Mutating an antibody Fv against a Bradyrhizobium HicA toxin

The target was a HicA family toxin from a type II toxin-antitoxin system of Bradyrhizobium, possibly one domain of the protein.

Target sequence: MSQIDKLKDSFGDCRGTYRYRDFERLITAMGFAQLRAGKTGGSRRKFMHGMTKSMIFLDEPHDGEMRPAMVRRLQEQLENLGLL

The site combined a helical face, including K8, A29, M30 and L81, with strand residues A33, M48 and K53 and a loop bearing M51. The binder was an antibody Fv, with heavy chain (HC) and light chain (LC) each numbered sequentially. Residues without a chain prefix belong to the target.

Starting design: VH: DVQLQESGPSLVKPSQTLSLTCSVTGDSISIWIWSWIRKFPGNRLEYMGYVNYSGNTNYNPSLKSRISITRDTSKNQYYLDLNSVTTEDTATYYCANSNFDYWGQGTLVTVSA VL: DIVLTQSPATLSVTPGNSVSLSCRASQSVLIFFHWYQQKSHESPRLLIKYISQSESGIPSRFSGSGSGTDFTLSINSVETEDFGMYFCQQAFGTLPTFGGGTKLEIK

The two are predicted to dock like this:
Amino acid sequence: MSQIDKLKDSFGDCRGTYRYRDFERLITAMGFAQLRAGKTGGSRRKFMHGMTKSMIFLDEPHDGEMRPAMVRRLQEQLENLGLL
Amino acid sequence: DVQLQESGPSLVKPSQTLSLTCSVTGDSISIWIWSWIRKFPGNRLEYMGYVNYSGNTNYNPSLKSRISITRDTSKNQYYLDLNSVTTEDTATYYCANSNFDYWGQGTLVTVSA
Amino acid sequence: DIVLTQSPATLSVTPGNSVSLSCRASQSVLIFFHWYQQKSHESPRLLIKYISQSESGIPSRFSGSGSGTDFTLSINSVETEDFGMYFCQQAFGTLPTFGGGTKLEIK
């Protein structure tokens, strides 16, 4: 089982908070790349899947921890894309 | 880790259909994007197309009247069918995952009368 | 189609010297640009992804740079195991395309 498969399982099973860095690693491995960041001080992040052009938008958490509502939304989004 | 293995005939006659299988182990084909690529004599690489997690496909426009990529998730295999081949379709055919960090070993298919 | 033009077609080098390989895209590919190595009788091997990110297990002598339409793969102090074909790839357009390749050979 690859390290990315472990991240996929941990994110898919997550019911609480999740580390932003680990989520970023997961979606980068799935084929998403971060597009240019917003203006200085902004927390909004855009990721585009190079092949499908699917987009993920989120606000990077200040403390590095994604809150449960954000985790649930992104789990649903990835499931709808067939990536979870 | 993930392994991909191409299989199929090494010789196909002109006008026939070239059919290849990619067998995948270490990951499920139902949740990623899975590709076919070929390398012609002279080292030119051509991306042929993919099948995605929903079974939808996207094909190189130069091939789209002749190509079909399908999958069987119960066997963890996906397939290439290339119709009406000519000698110009002689190439080494590769399967690869969506990030192109895992490739099969490649299989040479010669199209000859 | 996004056309990738690699230059030079062949690059002869003495081991220990450094080289740079060029790839130009016909339109911007943002960051969706990758480099591959292919040695005789082997499958392509991903070296550098997203312009400059080294793939796991790739020697540090390989590095990538560039932006938008102009990209460079640099190999510091070429070793004998580095000889072979090098391909650039874009994965931004409707479908990925590859450059024509640069053959790195011993001088």

All structures and binding effects described here were computed, and none was measured at the bench.

The first mutant combined HC N99S in CDR-H3 with LC P96T in CDR-L3, and predicted binding was sharply reduced. HC N99 had hydrogen-bonded to the A29 backbone, while LC P96 had packed against M51. The mutant could not be placed reliably. Serine may have been too short for that bond, or threonine too polar beside methionine. The starting sequence remained the working design.

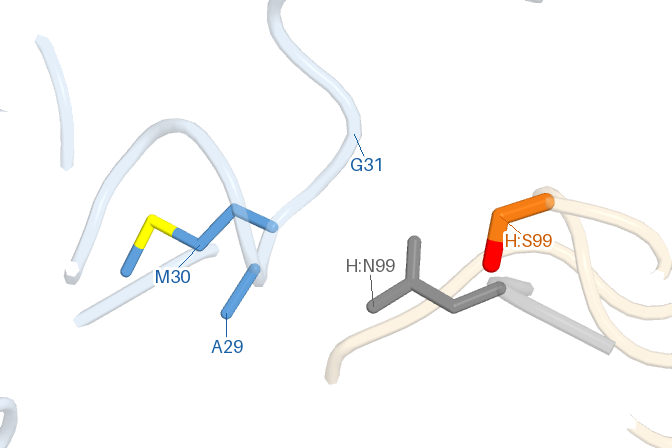
HC N99S is shown near A29, M30 and G31, with the old side chain gray, the new one orange and target residues blue. Each close-up shows one of several predicted models, with close polar atoms joined by dashes; the description keeps to bonds found in a majority of the models.

HC S30T in CDR-H1, paired with LC F92D in CDR-L3, was predicted to weaken binding. HC S30 had only grazed G82, whereas LC F92 had packed on K53 and hydrogen-bonded to it through its backbone. An aspartate near lysine might seem attractive, but it gave up the ring's packing surface. With no dependable pose, the cause stayed uncertain, and the pair was dropped.

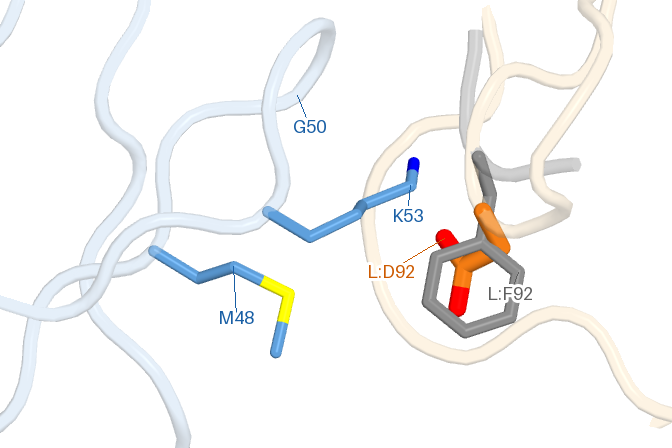
LC F92D is shown with M48, G50 and K53.

With HC S30G and the CDR-H3 mutation HC F100W, predicted binding improved. The glycine lightly touched K8, where serine had brushed G82, and tryptophan kept the phenylalanine's packing on M51. A broader ring may have covered the methionine better, or glycine may have relaxed CDR-H1. Both entered the working design.

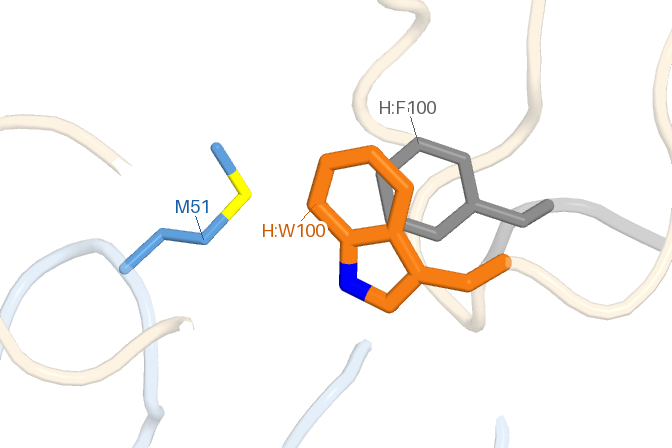
HC F100W is shown beside M51.

HC Y53I in CDR-H2 and LC I31Y in CDR-L1 together reduced predicted binding greatly. HC Y53 had been lying against G82 and L83, and LC I31 against L35. No credible pose emerged, so neither the removal of one ring nor the addition of the other could be singled out. Neither was kept.

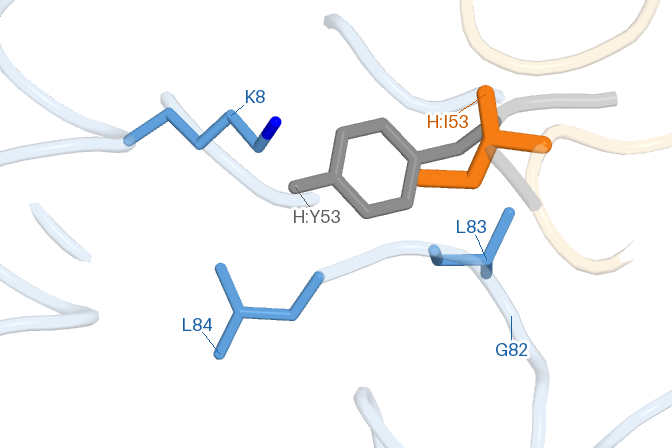
HC Y53I is shown with K8, G82, L83 and L84.

Two neighboring CDR-L1 mutations, LC I31L and LC F32K, were predicted to weaken binding severely. LC I31 had contacted L35, and LC F32 had covered A33, L35, M48 and G50. Putting a charge on this nonpolar patch was the likelier problem, although the mutant's placement was too uncertain to confirm it. The working design stood.

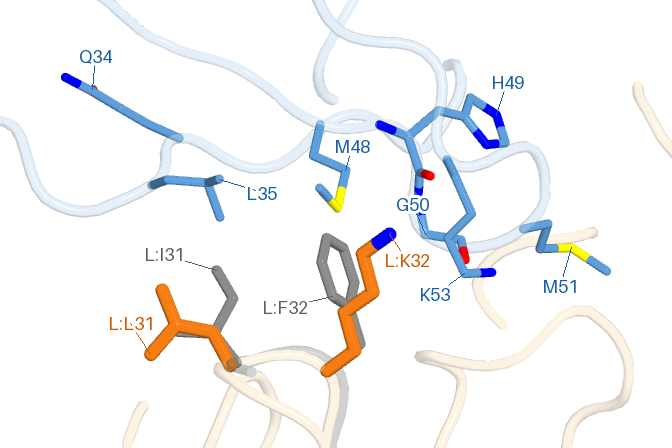
LC F32K and LC I31L are overlaid on the earlier design's pose, near L35, M48, G50 and K53.

Predicted binding also fell with HC N99M plus LC F92P. Methionine only skimmed T28, A29 and G31, and lacked the amide with which asparagine had bonded to the A29 backbone. Proline, which has no backbone NH, lost both the hydrogen bond and the packing at K53, making just faint contact with it and M48. Either loss could explain the result, and both mutations were discarded.

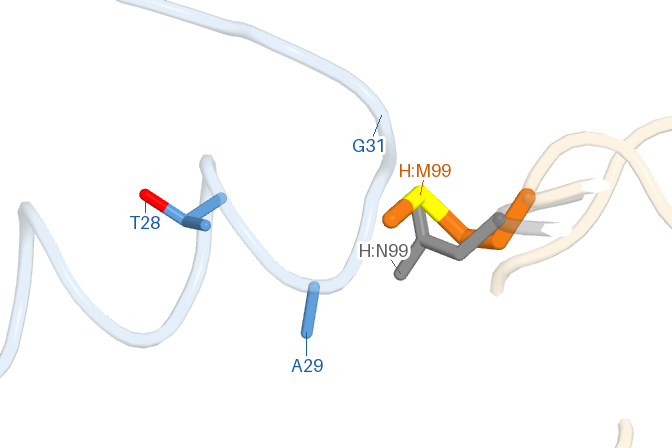
HC N99M is shown alongside T28, A29 and G31.

LC Y50W in CDR-L2 with LC A91S in CDR-L3 brought a large reduction in predicted binding. LC Y50 had rested on A33, and LC A91 had lain at the fringe of G50 and M51. Tryptophan may have been too bulky, or serine too polar, but no trustworthy pose was available to check. The pair was set aside.

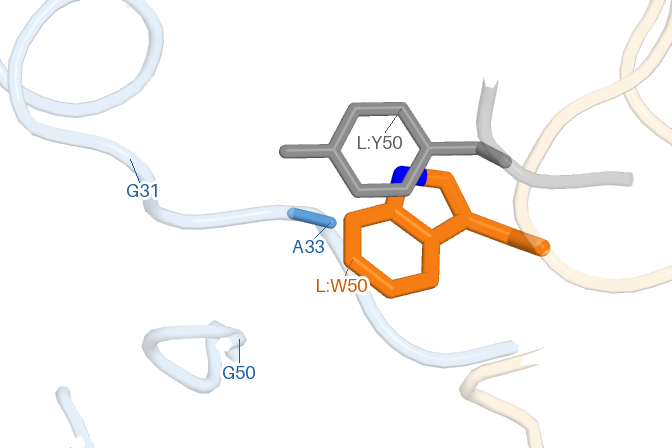
LC Y50W is shown with G31, A33 and G50.

The combination of LC F32M and LC Y50T was likewise predicted to weaken binding greatly, and was not retained. It removed the ring over A33, L35, M48 and G50 along with the adjacent ring on A33. The pose was again unresolved. Methionine preserved hydrophobicity, so flat aromatic shape may have mattered here, though the threonine alone could have been responsible.

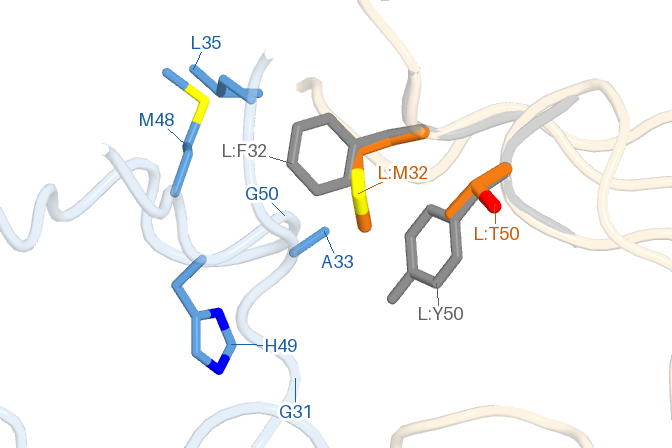
LC F32M and LC Y50T are laid onto the earlier design's pose, near A33, L35, M48 and G50.

HC S98T in CDR-H3 together with LC A91L was predicted to strengthen binding. The serine had barely reached M30, while threonine brushed M30, G31, H49 and M51. LC L91 exchanged alanine's glancing contacts with G50 and M51 for a backbone hydrogen bond to K53, although LC F92 stopped packing on that lysine. Since the new bond used the main chain, leucine may have acted by reseating the loop. Both mutations were carried forward.

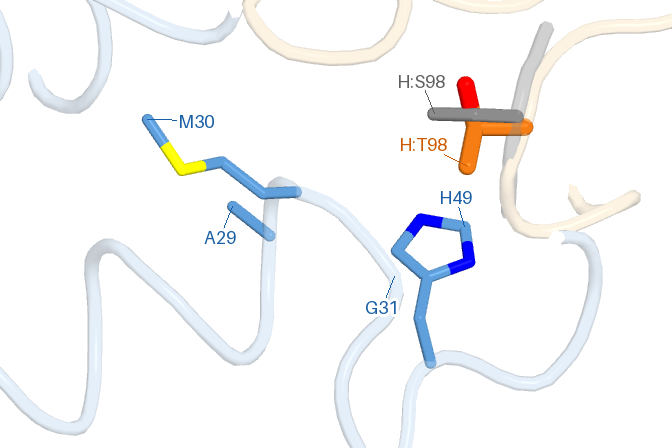
HC S98T is shown with A29, M30, G31 and H49.

For HC Y50T in CDR-H2 with LC Y50I, predicted binding dropped steeply. The tyrosines had packed on M51 and A33 respectively, and their shorter, branched replacements scarcely reached those partners. HC N99 also lost a hydrogen bond that it made to the T28 backbone in the working design. Both sites appeared to need more reach, and the tyrosines stayed.

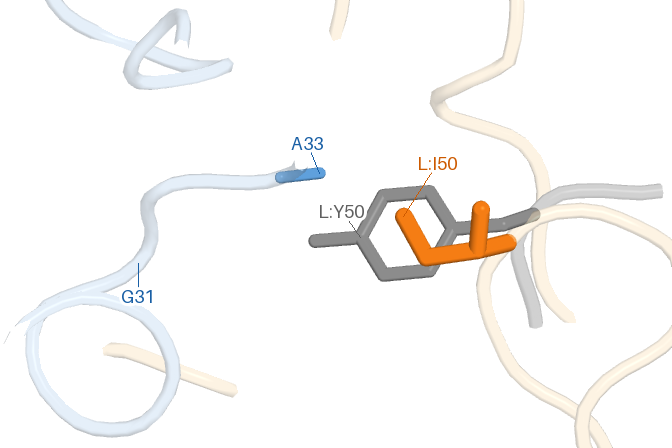
LC Y50I is shown near G31 and A33.

LC Y50F with LC F92L reduced predicted binding by a wide margin. Phenylalanine still packed on A33, but leucine lost the backbone bond to K53 and only grazed it and M48. The pose shifted, bringing HC I31 onto L83, HC I33 onto T52 and HC Y53 into a hydrogen bond with the N80 backbone. These gains evidently did not offset the losses, which included the HC N99 bond to T28 and LC I31 packing on L35. The mutant was dropped.

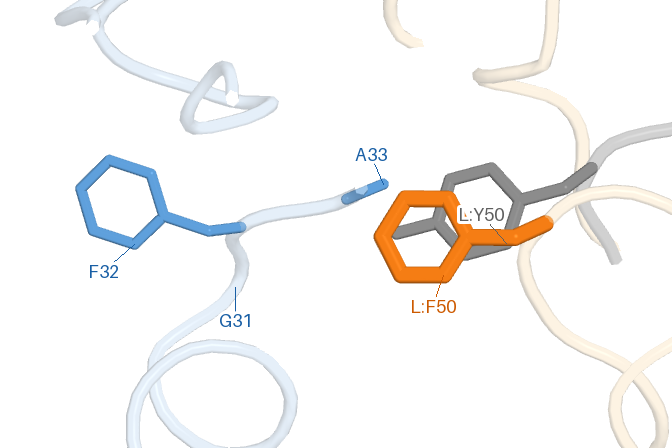
LC Y50F is shown with G31, F32 and A33 of the target.

Paired instead with HC T98V, LC Y50F was again predicted to weaken binding greatly. Valine kept only the light contacts with H49 and M51. The phenylalanine packed on T28 as well as A33, LC I31 moved from L35 to A33, and the HC N99 bond to T28 disappeared once more. The shared losses suggested that the LC Y50 hydroxyl helped position the Fv, although the mutation was never tested alone. The working design was left as it was.

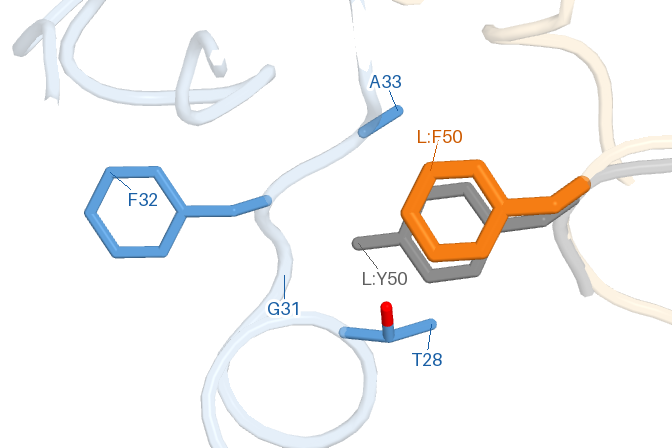
LC Y50F is shown near the target's T28, G31, F32 and A33, with the old binder laid onto the new pose.

HC W34I in CDR-H1 and HC N52M in CDR-H2 improved predicted binding. Position HC 34 made no consistent target contact before or after. Methionine packed on L83, where asparagine had found no steady partner, and HC W32 gained a hydrogen bond to the L83 backbone. A flexible nonpolar side chain plausibly suited that leucine, though HC I34 may have helped indirectly. Both joined the working design.

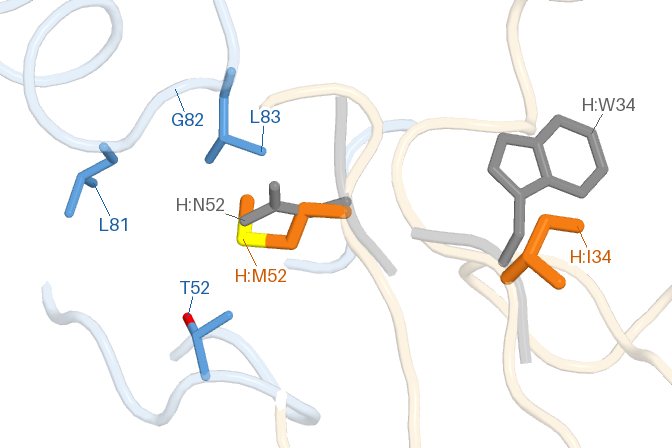
HC N52M and HC W34I are shown with T52, L81, G82 and L83.

HC W32Y with HC W100V caused a large fall in predicted binding. HC W32 had packed against I4, L26, A29, M30 and L83 besides bonding to the L83 backbone, and HC W100 had covered M51. Neither replacement held a steady contact. HC M52 slid from L83 to T52, and a new backbone bond from HC S28 to D5 apparently could not make up for the lost nonpolar surface. Both tryptophans were retained.

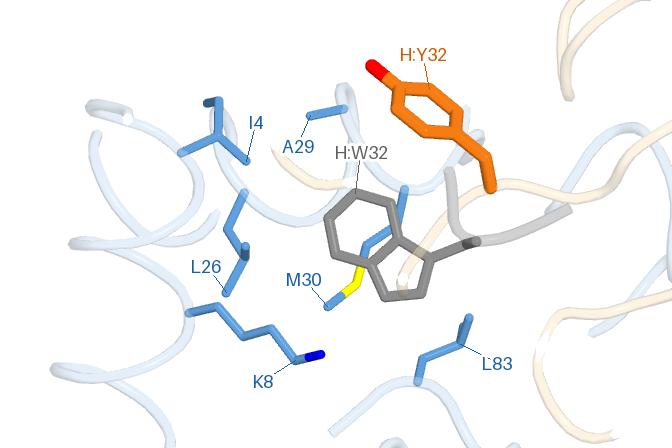
HC W32Y is shown among I4, K8, L26, A29, M30 and L83.

HC I33A in CDR-H1 with HC Y50F was predicted to weaken binding. Both positions still packed on M51, so their own contacts did not explain the decline. However, LC P96 lost M51 and HC M52 lost L83, hinting at a looser fit. Neither mutation was adopted.

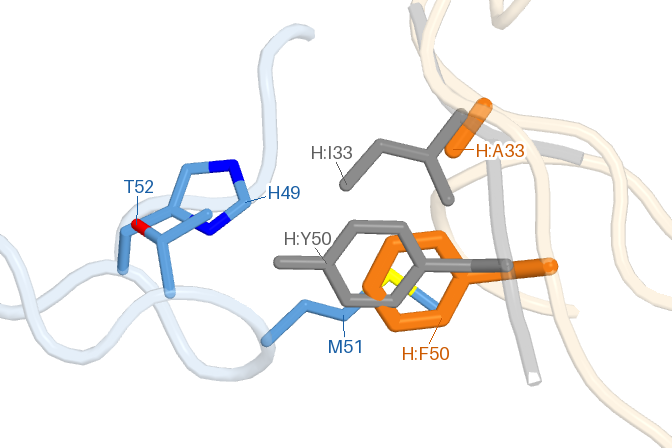
HC I33A and HC Y50F are shown with H49, M51 and T52.

The best design therefore carried HC S30G, W34I, N52M, S98T and F100W, plus LC A91L. Its interface was modelled with confidence, and predicted binding was greatly improved over the start.

Final design: VH: DVQLQESGPSLVKPSQTLSLTCSVTGDSIGIWIISWIRKFPGNRLEYMGYVMYSGNTNYNPSLKSRISITRDTSKNQYYLDLNSVTTEDTATYYCANTNWDYWGQGTLVTVSA VL: DIVLTQSPATLSVTPGNSVSLSCRASQSVLIFFHWYQQKSHESPRLLIKYISQSESGIPSRFSGSGSGTDFTLSINSVETEDFGMYFCQQLFGTLPTFGGGTKLEIK

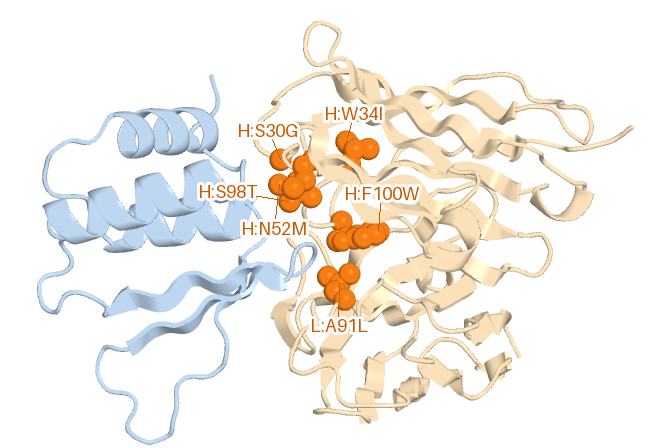
The final complex is shown with the target pale blue, the binder pale orange and side chains that differ from the start as orange spheres.

Because mutations came in pairs, preferences at single positions remain inferences. The predictions favor covering three nonpolar areas. M51 was enclosed by HC I33, Y47, Y50 and W100 with LC P96, calling for large rings and aliphatic bulk. The patch from I4, L26, A29 and M30 to L83 suited a tryptophan at HC 32, with methionine at HC 52 alongside. The surface around A33, L35 and M48 suited LC I31 and the rings of LC F32, Y50 and F92.

They also favor a short amide at HC 99 for the T28 and A29 backbone, and a CDR-L3 that presents the main chain of LC L91 and G93 to K53. The changes to avoid are shrinking the contacting aromatics, putting charge at LC 32 or LC 92, and replacing LC Y50, even with phenylalanine.